The starting design is an 87-residue helical minibinder that rests its first and third helices against the molybdopterin synthase catalytic subunit from Pseudomonadota.

Target sequence: MKIHVAVTDTALVPAQPSDWLRDAGLSGAMVQFSGQVRDEQGRVEALHLEHYPGMTEGVLRTIVDQAGQKWHLNGAWVVHRIGTMVVADDIVQVAVSAPHRQDAFAACAFIMDLLKTRAPFWKKELIDGRWIWVEARQSDDEAAAAWLQAASAREPS

Starting design: MAERISELFEKIYEGAREVRDKDEEGEYIPDEDLEELFEMIEKFIKMTKKYIKESKFSEDDKEELNELIGEVKVAKFMLEYIREKYQ

Backbone model:
């Protein structure tokens, strides 16, 4: 499986994941997810993420490796932006190529669900001129736990 | 209580960022400094969970306090990562 994992403080290029996966000589299905800063009905002005370089990339790589153990994948692209972002900026790109579409969809969802709960970012939002700390929702934790429970059942040994 | 929780949170956040910055610059971080921050983190989580449990908060207020616990757990994860580099 061809893997690209990075964390950057620069704007994400929307077409870069698909171009990169095409260069891998892949056939079958490709799924791309792009997460963007939401405005929360106009309340959110900006998102700011902090991380520890090296550590974050290691966590992301482990999640991708886990996906490659669960599904037959040709390639995976995971890039996360950090720093200050405004409404509609791309925060994260997850793209997966696999021979079969079911595997591509499942792996993309798995990577995103685990990324939301395991990737350690200090996260705050600018609301009404004030920076407010934000955190992962309980539903994200439940989704991640469900994936891990299913994986354990498939690999009983 | 709320002011005490907020003050302890800020100490944890700033202390963890200082350790991160020192580690990135290649500076040695004494085990004592890490253990002090771990003790503050444990104290914060226990105190805040107890405060939530013993008080009649709205779901929004509980969510806000749990968000601070989440941010402190990020600090814990970073500090554990740094400590393991020196083992």
């Amino acid at each position: 499986m061809k893997i690209h994992v990075a964390v950057t403080d620069t704007a994400l290029v929307p077409a870069q994941p698909s171009d990169w996966l095409r260069d891998a000589g892949l056939s079958g299905a490709m799924v791309q997810f792009s997460g963007q800063v939401r405005d929360e009905q106009g309340r959110v002005e900006a998102l700011h993420l902090e991380h520890y370089p090296g550590m974050t990339e290691g966590v992301l790589r482990t999640i991708v490796d886990q996906a490659g153990q669960k599904w037959h994948l040709n390639g995976a692209w995971v890039v996360h932006r950090i720093g200050t972002m405004v409404v509609a900026d791309d925060i994260v790109q997850v793209a997966v190529s696999a021979p079969h579409r079911q595997d591509a969809f499942a792996a993309c969802a798995f990577i995103m669900d685990l990324l939301k709960t395991r990737a350690p970012f200090w996260k705050k939002e600018l609301i009404d001129g004030r920076w407010i700390w934000v955190e992962a929702r309980q539903s994200d934790d439940e989704a991640a736990a469900a994936w891990l429970q299913a994986a354990s059942a498939r690999e009983p040994s | 209580m709320a002011e005490r929780i907020s003050e302890l949170f800020e100490k944890i956040y700033e202390g963890a960022r200082e350790v991160r910055d020192k580690d990135e610059e290649g500076e040695y971080i004494p085990d004592e400094d890490l253990e002090e921050l771990f003790e503050m983190i444990e104290k914060f989580i226990k105190m805040t969970k107890k405060y939530i449990k013993e008080s009649k908060f709205s779901e929004d207020d509980k969510e806000e306090l749990n968000e601070l616990i989440g941010e402190v757990k990020v600090a814990k994860f970073m500090l554990e990562y740094i400590r393991e580099k020196y083992q």

All structures and binding effects here are computed rather than measured, and the predictions may be mistaken.

From helix 1, the binder's Tyr13, Ala16 and Arg17 lie against the target's Trp122, while Arg17 and Arg20 form salt bridges with the target's Glu50. Further along, the binder's Asp23 and Glu24 meet the target loop around Tyr52. Helix 3 runs from the target's Trp133 and Glu135, across Trp122, to Met55 and Tyr52. Each new design mutates the best binder so far, called the incumbent, and is compared with it.

## Design 1: A16V+G70S+E71N

In simulations of the complex, A16V+G70S+E71N is predicted to bind more favorably than the incumbent, here the starting design. Val16 keeps alanine's contact with the target's Trp122. Gly70 only grazed the target's Glu135, whereas Ser70 rests against it and hydrogen-bonds to the backbone of Ala136. Asn71 retains the old glutamate's contacts with the target's Trp122 and Trp133, and adds hydrogen bonds to the backbone of Lys123 and Val134.

An amide can both donate and accept hydrogen bonds, which suits exposed backbone. Still, the mutations arrive together, so none can be credited alone. All three are carried forward.

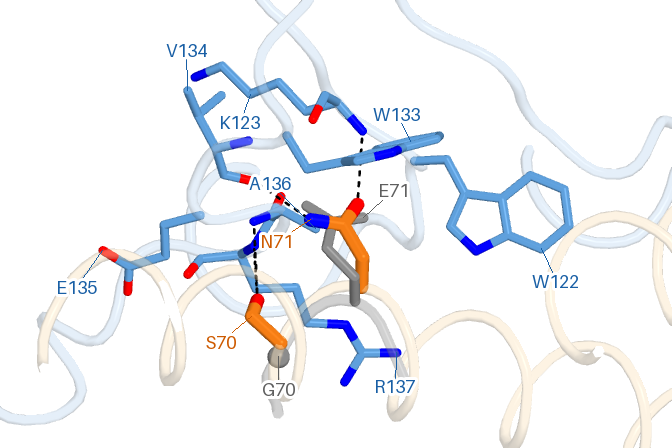
E71N and G70S near the target's Trp122, Lys123 and Trp133 to Arg137, with old side chains in gray, new ones in orange and target residues in blue. Only one of the repeated predictions is pictured each time, with dashes for its possible hydrogen bonds; the text follows the consensus of the predictions, so the two can differ.

## Design 2: A75L

A75L may render the binder far less potent than the incumbent at binding the target. Ala75, on helix 3, touches the target's Trp122 with just a methyl group. The leucine variant has no reliably modelled position on the target, so its contacts cannot be read. A reasonable inference is that there is little room beside the tryptophan ring. Ala75 stays.

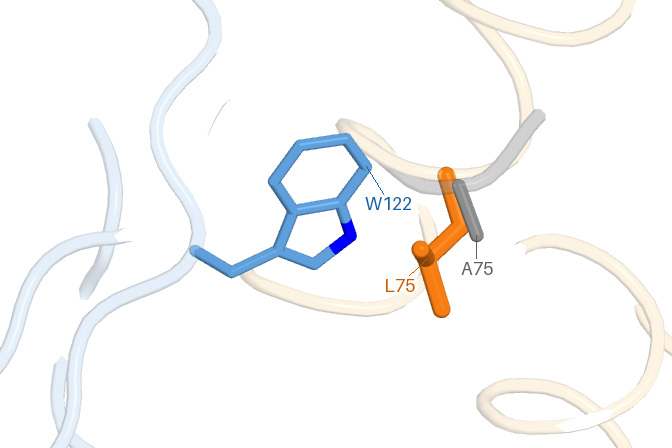
A75L beside the target's Trp122.

## Design 3: A75E

Here A75E is predicted to lower binding sharply, and again the modelled complex is too uncertain to interpret. Glutamate would bring a charge, as well as extra bulk, up against the target's Trp122. Since a hydrophobic and an acidic replacement both fare badly, size is the simplest shared explanation. The incumbent is unchanged.

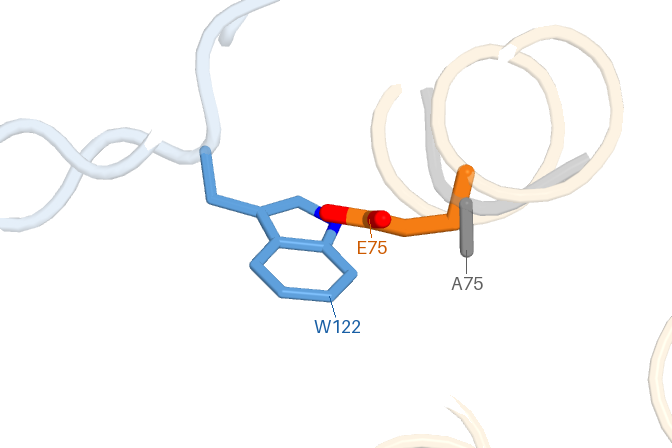
A75E beside the target's Trp122, with the variant laid onto the earlier design's pose.

## Design 4: E24K

Against the incumbent, E24K is predicted to be weaker. Glu24, at the end of helix 1, leans on the target's Pro53, while Lys24 makes no lasting contact. Proline offers a nonpolar ring and no charged partner, so reversing the charge probably gains nothing to offset the lost packing. The mutation is dropped.

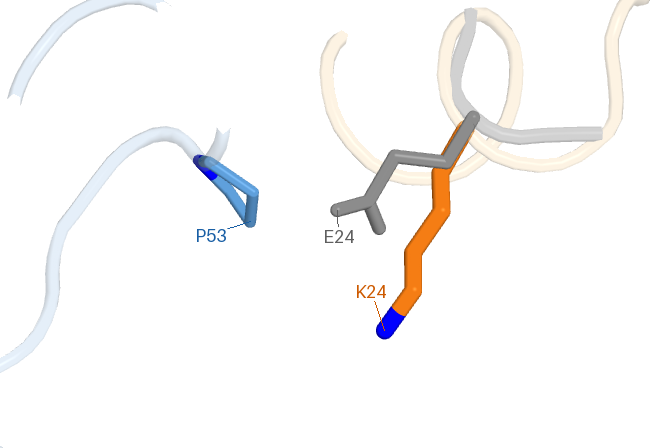
E24K near the target's Pro53.

## Design 5: R17E

For predicted binding, R17E is strongly detrimental. Arg17 forms a salt bridge with the target's Glu50 and lies along Trp122. The variant cannot be placed on the target with confidence, so the explanation rests on the old contacts: glutamate would replace an attraction to Glu50 with repulsion, and offer less surface to the tryptophan. Arg17 is retained.

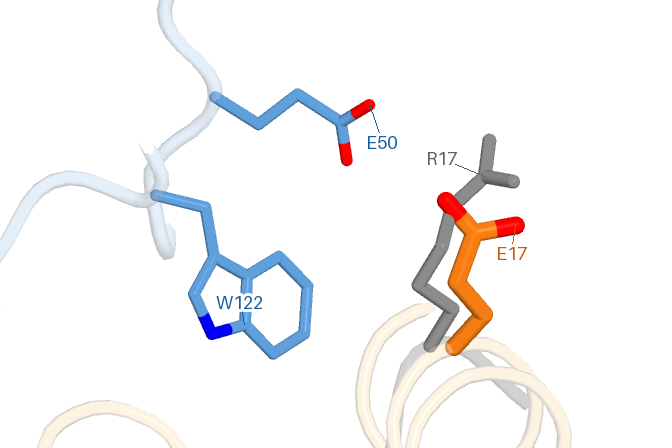
R17E near the target's Glu50 and Trp122, with the variant laid onto the earlier design's pose.

## Design 6: E24L

The E24L variant is predicted to bind far more favorably than the incumbent. Where Glu24 touched only the target's Pro53, Leu24 nestles against both Pro53 and Tyr52. Nearby, the binder's Arg17 now packs against Glu50 as well as pairing with its charge.

The two target rings present a largely nonpolar patch, and leucine can plausibly cover it without the cost of stripping water from a charged group. E24L joins the incumbent.

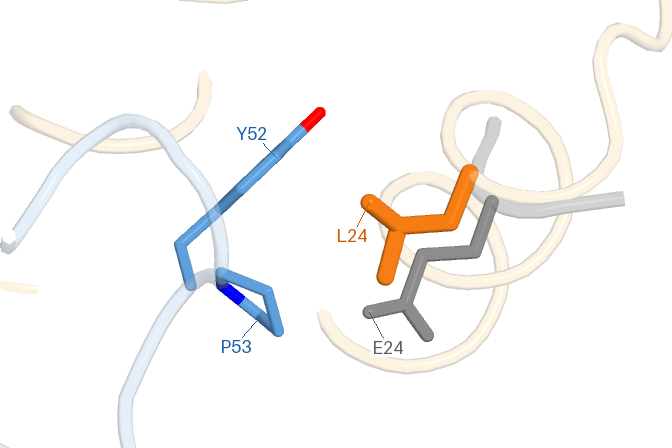
E24L beside the target's Tyr52 and Pro53.

## Design 7: S70G

S70G is expected to leave the binder about as potent as the incumbent. In the incumbent, Ser70 touches the target's Glu135 and hydrogen-bonds to the backbone of Ala136 and Arg137. Glycine gives this up and merely brushes Glu135.

A visible hydrogen bond need not add much, perhaps because water can serve the same groups equally well. This reversion also suggests that the gain in Design 1 owes more to the other mutations. With no advantage to switching, Ser70 stays.

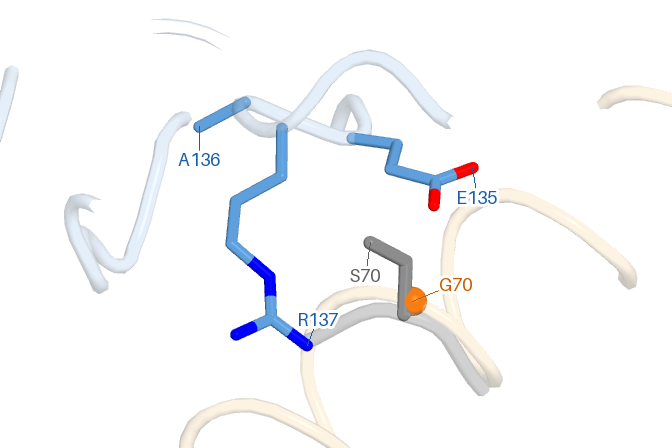
S70G near the target's Glu135, Ala136 and Arg137.

## Design 8: E67N

Here E67N raises predicted binding. Glu67, on helix 3, lies against the target's Val134 and Glu135. Asn67 keeps the Val134 contact and hydrogen-bonds to the backbone of Glu135, although the binder's Ser70 stops packing against that residue.

The likely benefit is twofold: a negative charge is removed from beside a target glutamate, and a short amide finds a backbone partner. E67N is carried forward.

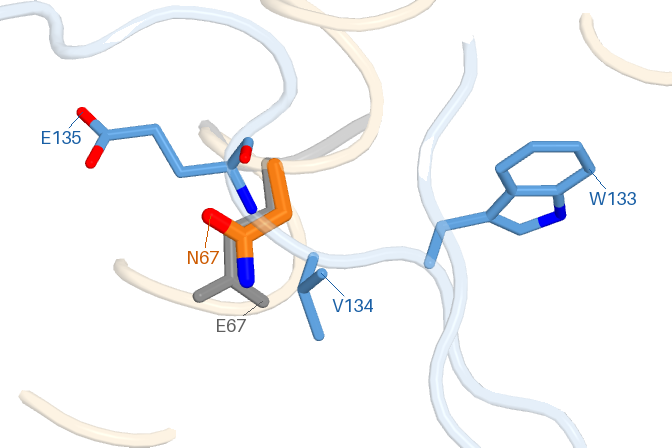
E67N near the target's Trp133, Val134 and Glu135.

## Design 9: I82L

I82L and the incumbent are roughly equivalent in predicted binding. Ile82, late in helix 3, rests on the target's Tyr52. Leu82 hardly reaches that ring, and the binder's Leu24 loses touch with it too. The contacts do not explain why this costs so little, though other binder residues still surround the tyrosine. Ile82 is kept.

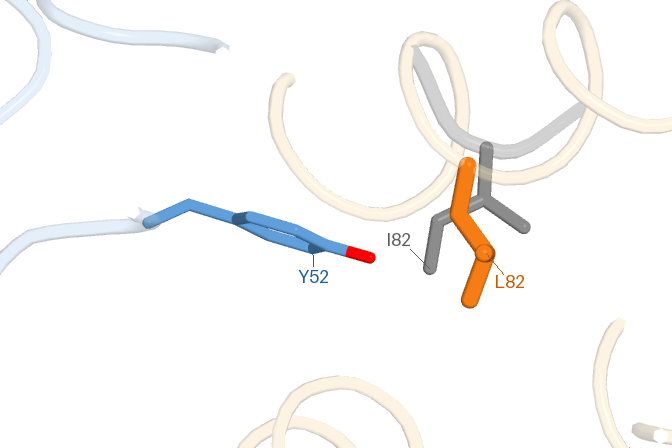
I82L beside the target's Tyr52.

## Design 10: R20F

R20F is computed to be highly detrimental to binding. Arg20, on helix 1, forms a salt bridge with the target's Glu50, hydrogen-bonds to the backbone of His51 and lies against Tyr52. Phe20 keeps the Tyr52 contact and reaches Trp122, but can make neither polar interaction. The binder's Arg17 also loses its packing against Glu50. Extra aromatic contact apparently cannot replace the polar network, and Arg20 stays.

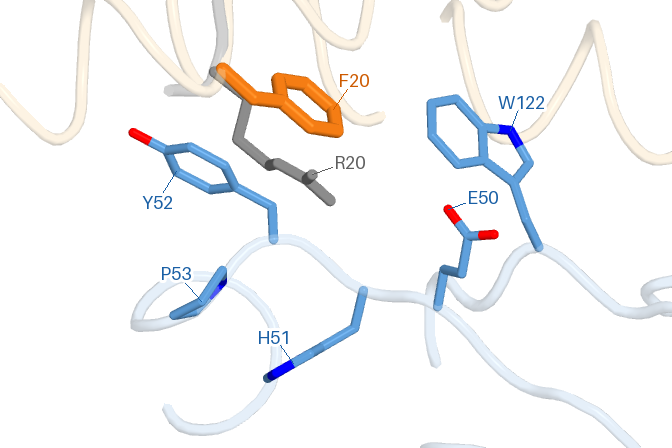
R20F among the target's Glu50, His51, Tyr52, Pro53 and Trp122.

## Design 11: R20E

In simulations, R20E is predicted to bind much less favorably than the incumbent. Glu20 retains only the contact with the target's Tyr52. The disturbance spreads: the binder's Arg17 no longer packs against Glu50 or Trp122, and the backbone of its Asn71 loses a hydrogen bond to Trp122. Beyond removing arginine's polar interactions, glutamate probably repels the target's Glu50. The incumbent stands.

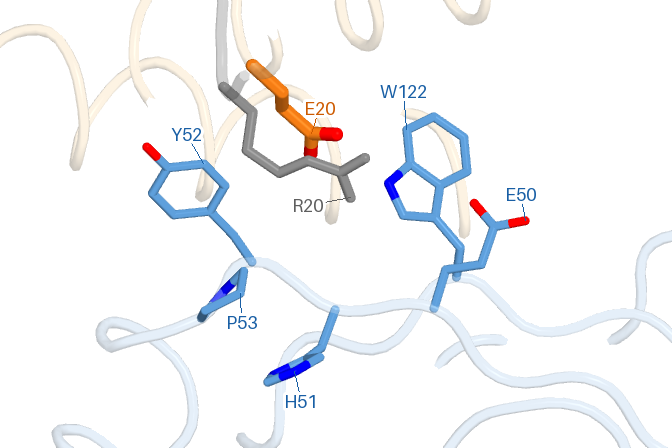
R20E among the target's Glu50, His51, Tyr52, Pro53 and Trp122.

## Design 12: V74F

V74F may make the binder far less potent than the incumbent. Val74, in the middle of helix 3, fits against the target's Pro120, Phe121 and Trp122. Phe74 keeps these neighbors and adds Met55, while the binder's Ser70 regains contact with Glu135. However, its Met78 loses the target's His51, and its Arg17 loses packing against Glu50.

Touching more residues does not guarantee a better fit. The large ring probably crowds a site that valine already fills, shifting its neighbors. Val74 is retained.

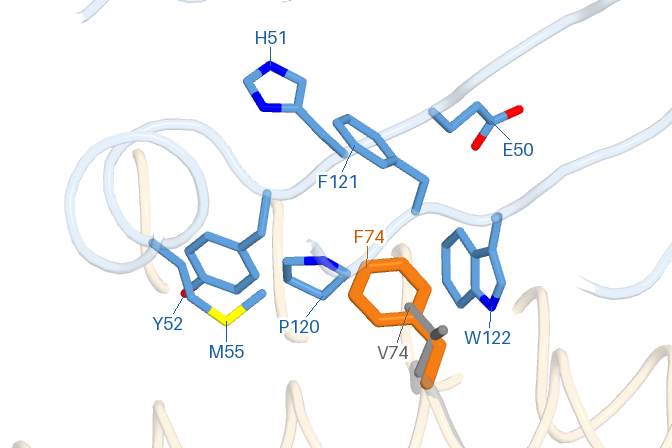
V74F with the target's Glu50 to Tyr52, Met55 and Pro120 to Trp122.

## Design 13: R17E+N67A+M78E

Here R17E+N67A+M78E lowers predicted binding greatly. Glu17 has no stable target contact, forfeiting arginine's salt bridge. Ala67 still touches the target's Val134 but cannot hydrogen-bond to the Glu135 backbone. Met78 sat among the target's His51, Tyr52, Met55 and Trp122, whereas Glu78 loses His51 and trades packing against Trp122 for a hydrogen bond. The binder's Arg20 and Asn71 also lose hydrogen bonds, to His51 and Trp122 respectively.

A charge in methionine's largely nonpolar niche may be costly. Yet R17E alone brings a large loss in Design 5, so the effects of the other two remain unresolved. None is kept.

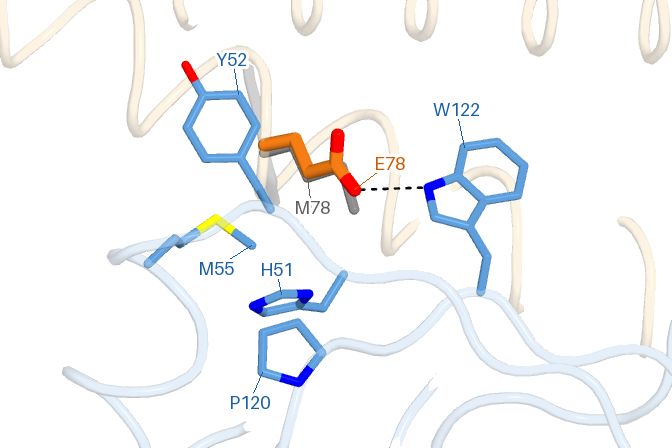
M78E among the target's His51, Tyr52, Met55, Pro120 and Trp122.

## Design 14: S70P

Compared with the incumbent, S70P is modelled as the weaker binder. Pro70 touches the target's Glu135 but lacks serine's hydrogen bond to the Ala136 backbone. The binder's Glu10 and Asn67 gain contacts with Trp133, while Asn67 loses its hydrogen bond to Glu135.

Since glycine is tolerated here, losing the serine hydroxyl is an unlikely explanation. Proline has no backbone NH and may distort helix 3, displacing Asn67. Ser70 stays.

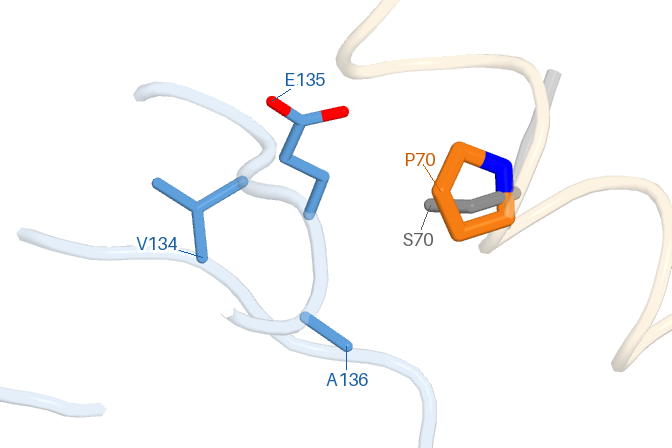
S70P near the target's Val134, Glu135 and Ala136.

## Design 15: L24F

For binding to the target, L24F is predicted to be detrimental. Leu24 covers the target's Tyr52 and Pro53, but Phe24 settles against neither, and the binder's Arg17 loses packing against Glu50. Taken with the glutamate and lysine results, this suggests that the site needs the right shape as well as nonpolar character. Leu24 is kept.

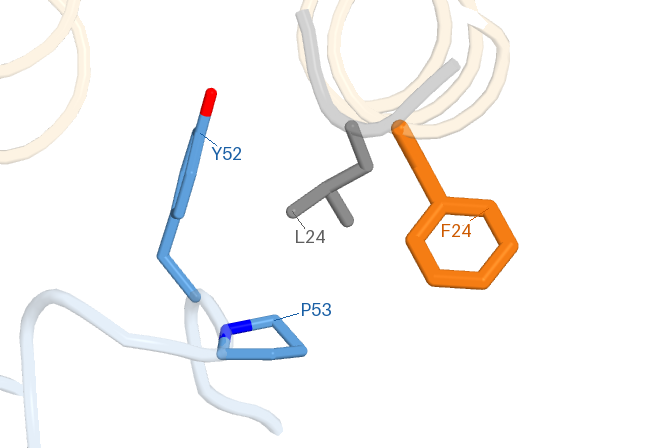
L24F near the target's Tyr52 and Pro53.

## Design 16: R20L

The modelled R20L variant binds less favorably than the incumbent. Leu20 touches the target's Tyr52 and Trp122, but lacks arginine's salt bridge to Glu50 and hydrogen bond to His51. The binder's Arg17 and Asp23 also lose packing against Glu50 and Tyr52, respectively.

Every replacement tried at position 20 removes the same polar interactions, the likely common cause of the losses. Leucine's penalty is milder, perhaps because it brings neither a rigid ring nor a negative charge. Arg20 stays.

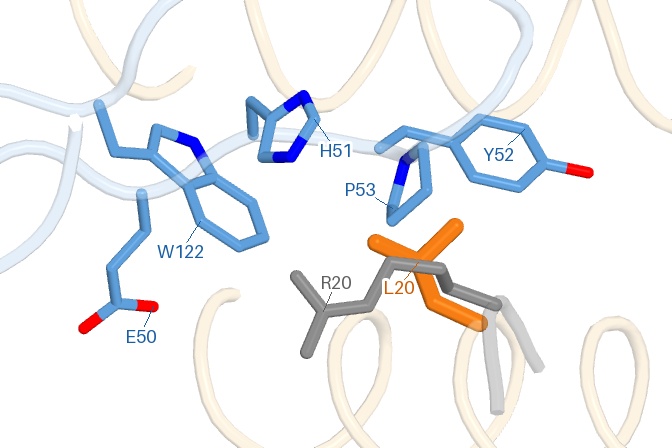
R20L among the target's Glu50, His51, Tyr52, Pro53 and Trp122.

## What the predictions favor

The best overall is Design 8, carrying A16V+E24L+E67N+G70S+E71N. Its interface is modelled with confidence, and it is predicted to bind far better than the starting design.

Final design: MAERISELFEKIYEGVREVRDKDLEGEYIPDEDLEELFEMIEKFIKMTKKYIKESKFSEDDKEELNNLISNVKVAKFMLEYIREKYQ

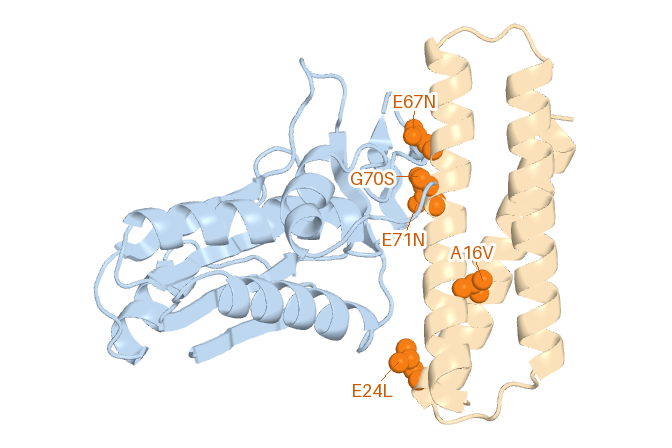
The whole final complex, with the target in pale blue, the binder in pale orange and side chains that differ from the start as orange spheres.

On helix 1, the predictions favor arginines at binder positions 17 and 20, facing the target's Glu50, and leucine at 24, against Tyr52 and Pro53. On helix 3, they favor compact nonpolar side chains near the target's Trp122: valine at 74 and alanine at 75. Asparagine at 67 suits the target's exposed backbone. Asn71 makes similar bonds, although it is never tested alone, and neither are Val16 and Met78. Position 70 accepts serine or glycine, and 82 accepts isoleucine or leucine.

The changes to avoid, by these predictions, are acids facing the target's Glu50, nonpolar substitutes for the binder's Arg20, added bulk at 74 or 75, a charge or phenylalanine at 24, and proline at 70.